The surface covered by the binder ran across several strands of the target, a flavin reductase-like domain-containing protein, and onto the neighboring loops and a helix. It offered a mixture of hydrophobic, polar and charged side chains.

The target sequence was: MSSISSKDYQSSQLVHHEVFRNVISHFTSGVSIITVRENDIDYGLTASAVCSVSLEPPMLLVCANKNTGTRHAISKAGSFTVNILGENQGELALQFARSNTEKFNDVEKIYGELGNPVLNNSLAQLECRVVEEVMGGTHSVFLAQVQNAHASEGDPLVYFKGKFGQFKQS

The starting design, a minibinder of 78 residues with three helices, was: QDEGLSPEDRKLLGDFLYVDPEFMLDAYSKHIEKFKEDLRKTSSEKEKEWLTKVIKGLKKAYDEYEAGDREMLAKYGN

Predicted structure:
Amino acid sequence: MSSISSKDYQSSQLVHHEVFRNVISHFTSGVSIITVRENDIDYGLTASAVCSVSLEPPMLLVCANKNTGTRHAISKAGSFTVNILGENQGELALQFARSNTEKFNDVEKIYGELGNPVLNNSLAQLECRVVEEVMGGTHSVFLAQVQNAHASEGDPLVYFKGKFGQFKQS
Amino acid sequence: QDEGLSPEDRKLLGDFLYVDPEFMLDAYSKHIEKFKEDLRKTSSEKEKEWLTKVIKGLKKAYDEYEAGDREMLAKYGN
């Protein structure tokens, strides 16, 4: 069982701090894929409830539907990756929301420092260690500290309150 | 405009992307209370500084989440 030490105020450097701040400022309408590797199996699910908690130290909350193998895997592994999707990745969001055995089919990935999948073609990736889990009726909320962050240039995928990729004049 | 997603796909994404606001607010509150107790128990100055920053962050995140949820309800009525 690992715990976050209060002596470790700096889990990431200045570049990661600026990346974290920039990404989180646009995340309220964004779509992410939460990924984890547990017992040599890769898991992933579509999520949106990633909220910034603190910039120093860099912490966030992730809400995961408990009816998924991914939620169980996060609980056991104690770590996960948040993969923030870019504007053209709507089909990937659907792929990870569906219950099927081929979630990672044709999905480019690498493995990060914490051993979890990192979707390196996504807009941003945040590698996180779980600090605390609060379980509810349908979801778990994970409080986590960000260990590493990387972001590319581009615009995030927006799920605008029941609308997906829709900003054309009607 | 909604033509790019089937009704089933739209519901599926909604079910994964929507979280009960009361559950989220309760989760924030539970984390805050746990860390407040840890703050009362510790004699480490470094741990006090860490906990103080995290508690402040959690309280701010609570307020921002609550405000954002209210804004969404006002705009979309669901």

Every structure here was computed, and every verdict on binding was a prediction drawn from a modeled interface, not a measurement. Each mutant was compared with its parent, the best design up to that point.

## Position 72

Changing the binder's methionine 72 to glutamine was computed to be neutral, so the starting design remained the parent. Met72, in the third helix, had no lasting contact with the target, and glutamine only grazed target Phe160. Elsewhere, binder Arg10 settled against target Gly162, while binder Leu17 lost a backbone hydrogen bond to target Ser48.

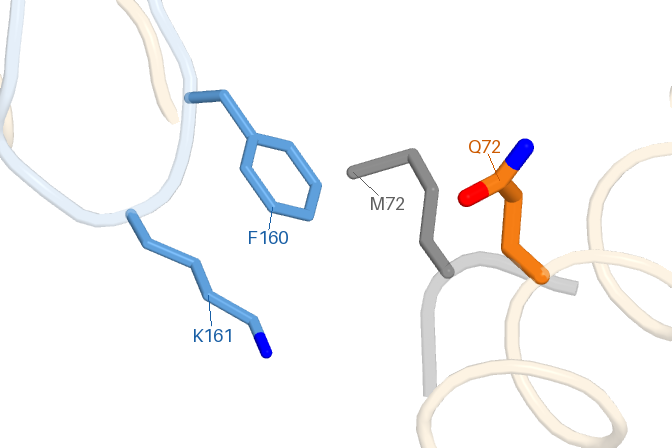
Methionine 72 (gray) to glutamine (orange), with target Phe160 and Lys161 in blue. Dashes in these pictures mark polar contacts in a single prediction; the text counts only contacts that most of the models share.

## Position 17

Leucine 17 to isoleucine made the design far less likely to bind, by the model, and was dropped. From the first helix, Leu17 had nestled against target Val31, Ala47, Ser48 and Tyr159. The mutant could not be placed reliably on the target. Since isoleucine is just as large but branches nearer the backbone, shape probably mattered here beyond hydrophobicity.

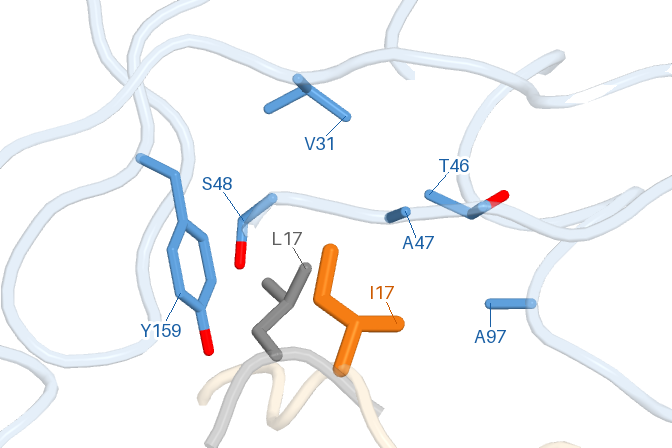
Leucine 17 to isoleucine, with target Val31, Ala47, Ser48 and Tyr159.

## Positions 2, 28 and 72

Aspartate 2 to glycine, tyrosine 28 to leucine and methionine 72 to glutamate together left predicted binding about level, and the parent stayed. In the second helix, Leu28 kept the tyrosine's contact with target Leu61, suggesting that an aromatic ring was dispensable. Gly2 only brushed the target and Glu72 made no stable contact, while binder Tyr76 came away from target Phe160.

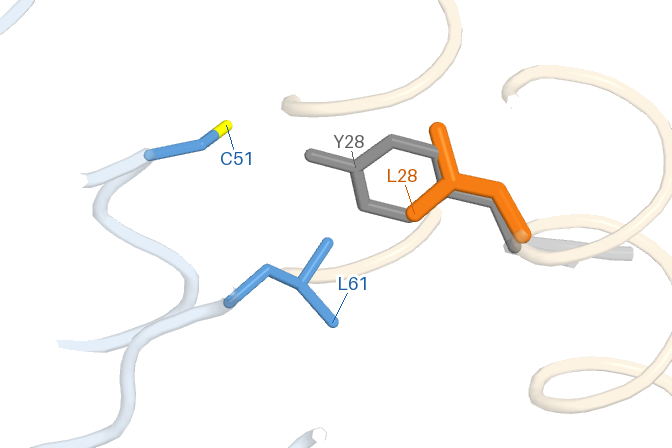
Tyrosine 28 to leucine, with target Cys51 and Leu61.

## Position 23

Phenylalanine 23 to asparagine was computed to be strongly unfavorable and was set aside. The ring, on the second helix, had lain against target Gly136, His139 and Val141. No trustworthy complex emerged for the mutant, but the short amide plausibly gave up that packing without reaching anything in return.

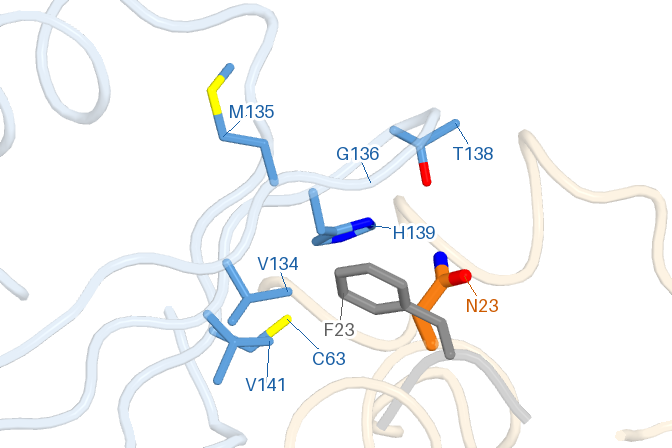
Phenylalanine 23 to asparagine, superimposed, with target Gly136, His139 and Val141.

## Position 72

With methionine 72 to phenylalanine, the design was about as likely to bind, by the model, and the parent was retained. The ring found no regular partner, just as methionine had not. Other contacts shifted both ways: binder Leu13 gained target Ala93, for instance, while binder Tyr76 lost target Phe160.

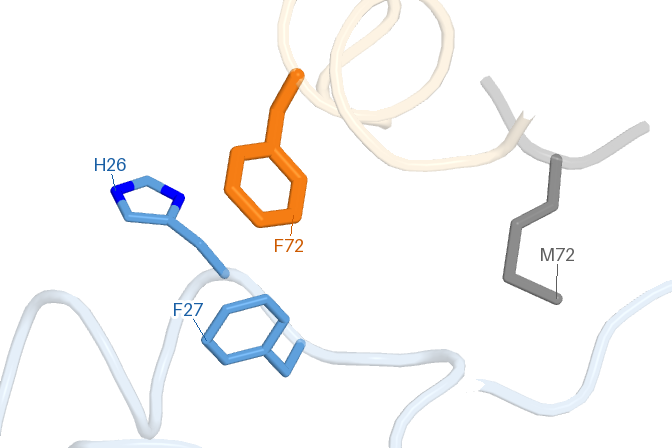
Methionine 72 to phenylalanine, superimposed, with target His26 and Phe27.

## Positions 1, 56 and 72

This mutant combined glutamine 1 to serine, lysine 56 to alanine and methionine 72 to alanine. It was computed to be neutral and was not kept. None of the original residues had engaged the target consistently, and Ser1, in the opening loop, merely skimmed target Phe164, so little at the interface had changed.

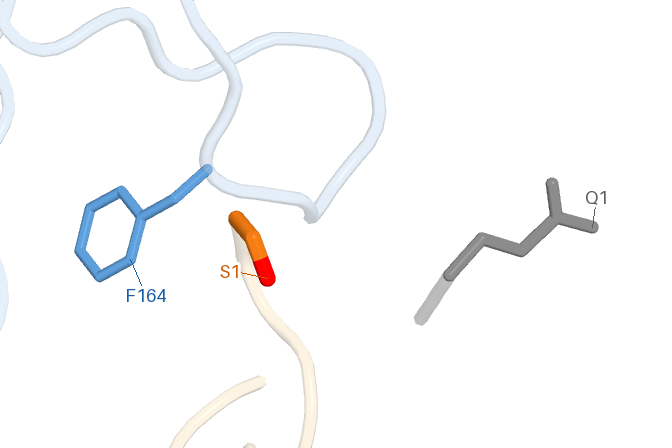
Glutamine 1 to serine, superimposed, with target Phe164.

## Position 23

Phenylalanine 23 to glutamate was computed to be favorable, and this mutant became the parent. Where the ring had only packed, Glu23 lay along target Gly136, Gly137 and Thr138. It formed hydrogen bonds to the target backbone at Gly137, Thr138 and His139, and to the Thr138 side chain. Binder Phe16 and Val19 also picked up target His139, although binder Leu17 lost its backbone bond to target Ser48.

A carboxylate is well suited to the backbone NH groups of a loop. Set beside the asparagine result, this suggested that reach, charge or both were needed, since polarity alone had not been enough.

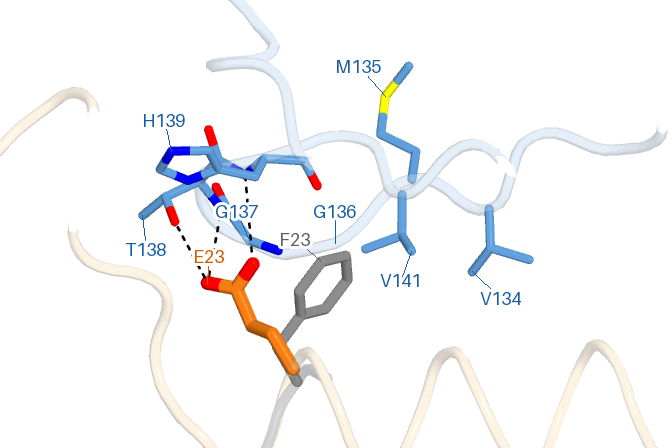
Phenylalanine 23 to glutamate, with target Gly136, Gly137, Thr138 and His139.

## Position 35

By the model, phenylalanine 35 to methionine made the design far more likely to bind, and it was carried forward with Glu23. Both side chains reached from the second helix to target Val131 and Leu143. The difference appeared at binder Trp50, which gained packing against target Val131 and a hydrogen bond to target Gln145. The slimmer, flexible methionine may have left room for the tryptophan while still covering the hydrophobic patch.

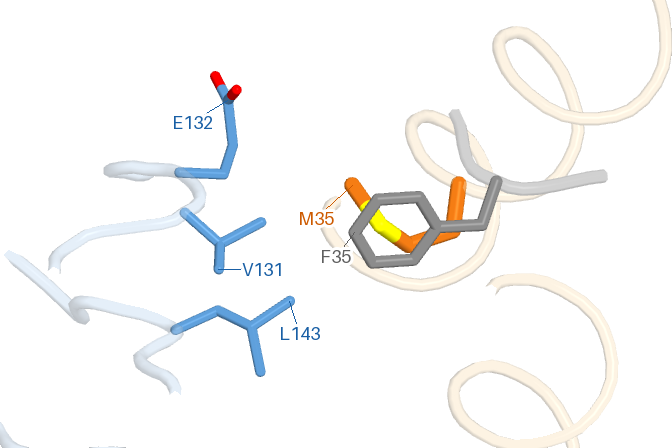
Phenylalanine 35 to methionine, with target Val131, Glu132 and Leu143.

## Positions 9, 13 and 23

Aspartate 9 to glycine, leucine 13 to isoleucine and glutamate 23 to aspartate were jointly computed to be very unfavorable, and were discarded. No dependable bound structure resulted. In the parent's first helix, Asp9 had formed a salt bridge with target Arg98, and Leu13 had rested on target Leu94, Tyr159 and Phe164. A lost bridge, altered branching or a carboxylate too short for the target loop could each have contributed.

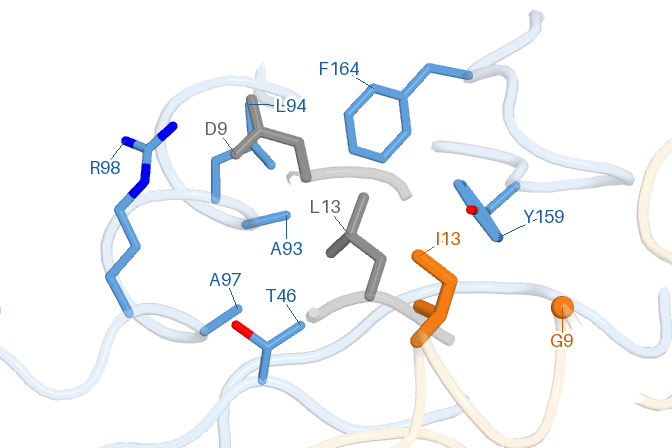
Leucine 13 to isoleucine and aspartate 9 to glycine, superimposed, with target Leu94, Arg98, Tyr159 and Phe164.

## Positions 1, 23 and 60

A mutant carrying glutamine 1 to phenylalanine, glutamate 23 to leucine and lysine 60 to glycine was less likely to bind, by the model, so the parent stood. Leu23 touched target Gly136 and His139 but could not make the glutamate's hydrogen bonds. That loss may have outweighed the new contacts of Phe1 with target Gly90, Glu91 and Phe164. Gly60, though off the interface, could also have loosened the third helix.

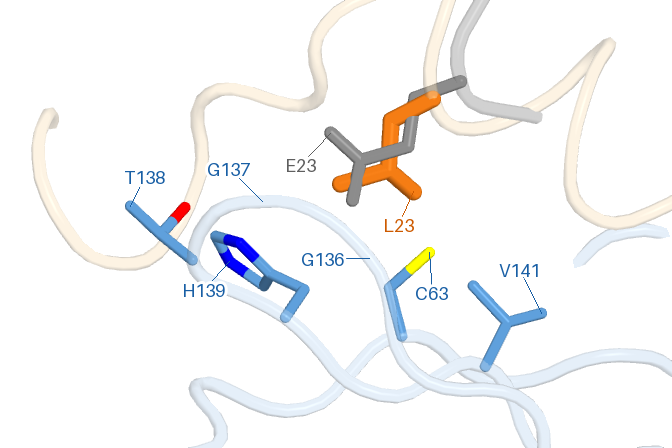
Glutamate 23 to leucine, with target Gly136, Gly137, Thr138 and His139.

## Position 9

On its own, aspartate 9 to glutamate was computed to be highly unfavorable and was rejected. Asp9 had sat against target Leu94 while pairing with target Arg98, whereas the mutant's placement was uncertain. Because the charge was preserved, the extra length seemed the likelier problem.

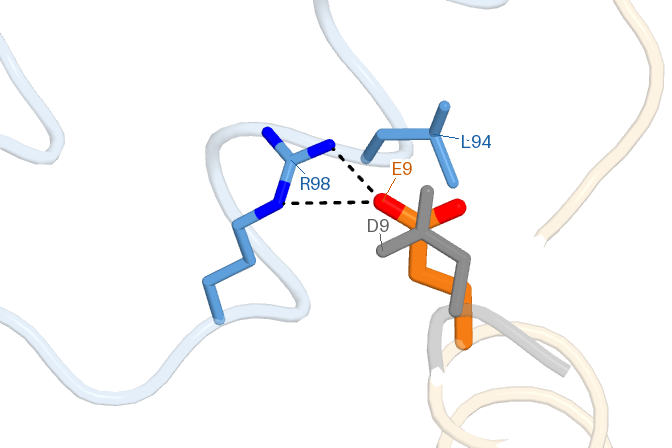
Aspartate 9 to glutamate, with target Leu94 and Arg98.

## Positions 12, 53 and 58

Leucine 12 to tyrosine, lysine 53 to glycine and leucine 58 to lysine left the design much less likely to bind, by the model, and none was kept. Binder Leu12 had contacted target Ala97 and Arg98. In the third helix, Lys53 had met target Pro57, and Leu58 had covered target Val53 and Leu143. The mutant had no convincing bound arrangement. Added bulk, a more flexible helix and a charge on a hydrophobic patch were all possible causes.

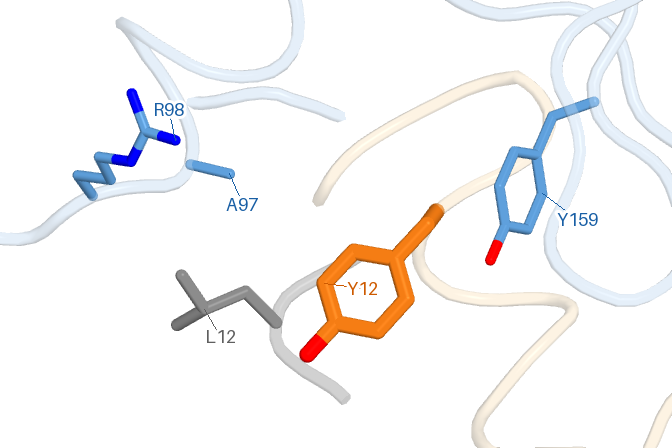
Leucine 12 to tyrosine, superimposed, with target Ala97, Arg98 and Tyr159.

## Position 1

Glutamine 1 to isoleucine made no appreciable difference to predicted binding, leaving the parent in place. Neither side chain held a contact from the tip of the binder, so the added hydrophobic surface apparently went unused.

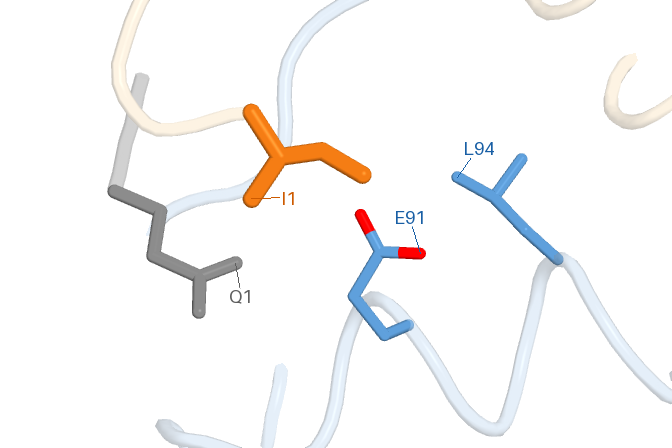
Glutamine 1 to isoleucine, superimposed, with target Glu91 and Leu94.

## Positions 2, 9 and 16

The combination of aspartate 2 to isoleucine, aspartate 9 to asparagine and phenylalanine 16 to valine was computed to be neutral and was not adopted. Binder Ile2 leaned on target Lys163. Binder Asn9 kept target Leu94 but lost the salt bridge, hinting that size mattered more than charge there, although the other mutations could have masked a cost.

In the first helix, Phe16 had touched target Leu45, Asn65, Thr68 and Ala97, with a backbone hydrogen bond to target His139. Of these, Val16 kept only Ala97, and it added target Thr46.

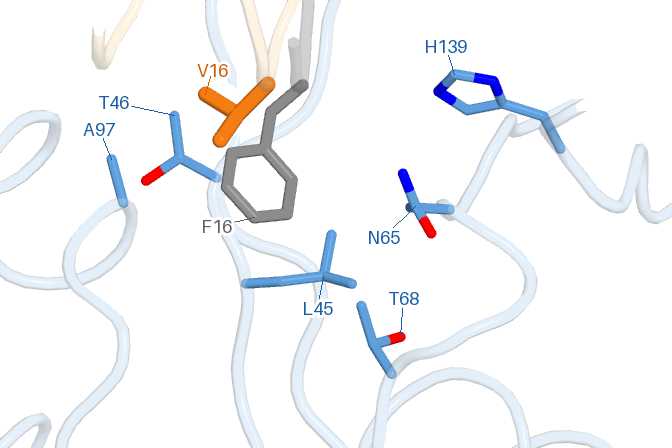
Phenylalanine 16 to valine, with target Leu45, Thr46, Asn65, Thr68 and Ala97.

## Position 12

Leucine 12 to phenylalanine gave a mutant far less likely to bind, by the model, and the parent was unchanged. Leucine had fitted against target Ala97 and Arg98, but the ring's contacts could not be established. Both mutants with an aromatic residue here fared badly, and this one isolated the position, suggesting little room between the binder and target helices.

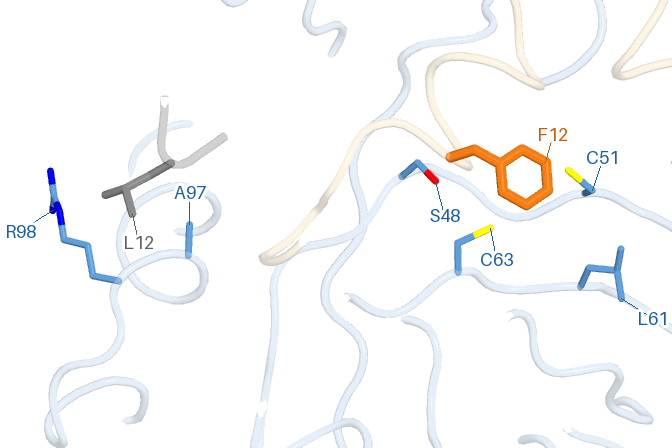
Leucine 12 to phenylalanine, superimposed, with target residues including Ala97 and Arg98.

## Positions 16, 38 and 69

Phenylalanine 16 to valine, aspartate 38 to arginine and aspartate 69 to tyrosine were together computed to be favorable, and all were kept. Asp38, in the second helix, had lacked a stable partner. Arg38 formed a salt bridge with target Glu132 and a hydrogen bond to the backbone of target Val131, and binder Lys34 also paired with that glutamate. Binder Val16 again traded the ring's broader contacts for target Thr46 and Ala97, while binder Tyr69 stayed off the interface.

Replacing a negative charge with a long, positive side chain near an acidic residue was a plausible explanation, but no mutant tested it alone.

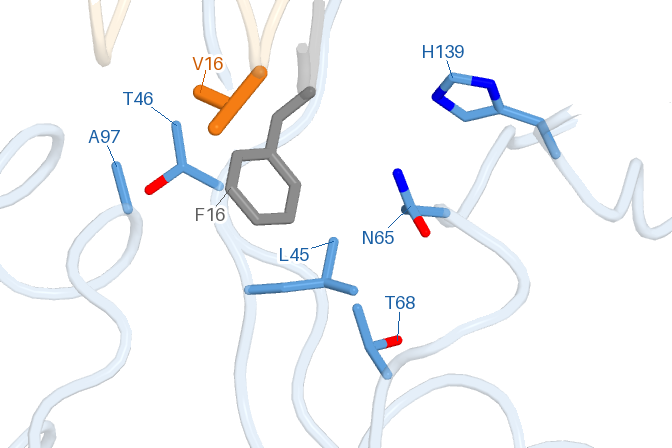
Phenylalanine 16 to valine, with target Thr46, Asn65, Ala97 and His139.

## The design and its target

That mutant was the best overall and, by the model, far more likely to bind than the starting design. It carried Val16, Glu23, Met35, Arg38 and Tyr69, and its interface was predicted with confidence.

Its sequence was: QDEGLSPEDRKLLGDVLYVDPEEMLDAYSKHIEKMKERLRKTSSEKEKEWLTKVIKGLKKAYDEYEAGYREMLAKYGN

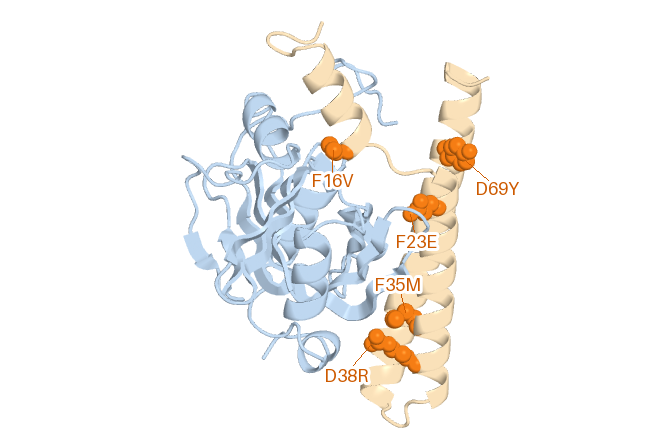
The whole final complex, with the target in pale blue, the binder in pale orange and side chains that differ from the start as orange spheres.

Along the binder's first helix, the predictions favored a close fit: leucines at 12, 13 and 17 against the target surface around Leu94, Ala97, Val31 and Tyr159, and a short aspartate at 9 beside target Arg98. Valine at 16 and asparagine at 9 were tolerated in combinations.

On the second helix, they favored glutamate at 23 to hydrogen-bond with the target loop from Gly137 to His139, and methionine at 35 over target Val131 and Leu143. Less certainly, they favored positive side chains at 34 and 38 facing target Glu132. The third helix contributed hydrophobic packing through Trp50, Val54 and Leu58, none of which was varied alone, while binder positions 1 and 72 seemed to matter little.

The changes to avoid, according to the predictions, were an aromatic ring at binder position 12, isoleucine at 17, glutamate at 9, and a shorter or nonpolar replacement for Glu23. Several of these looked conservative, but against this target, predicted binding appeared to depend on the length and branching of a side chain as well as its chemical class.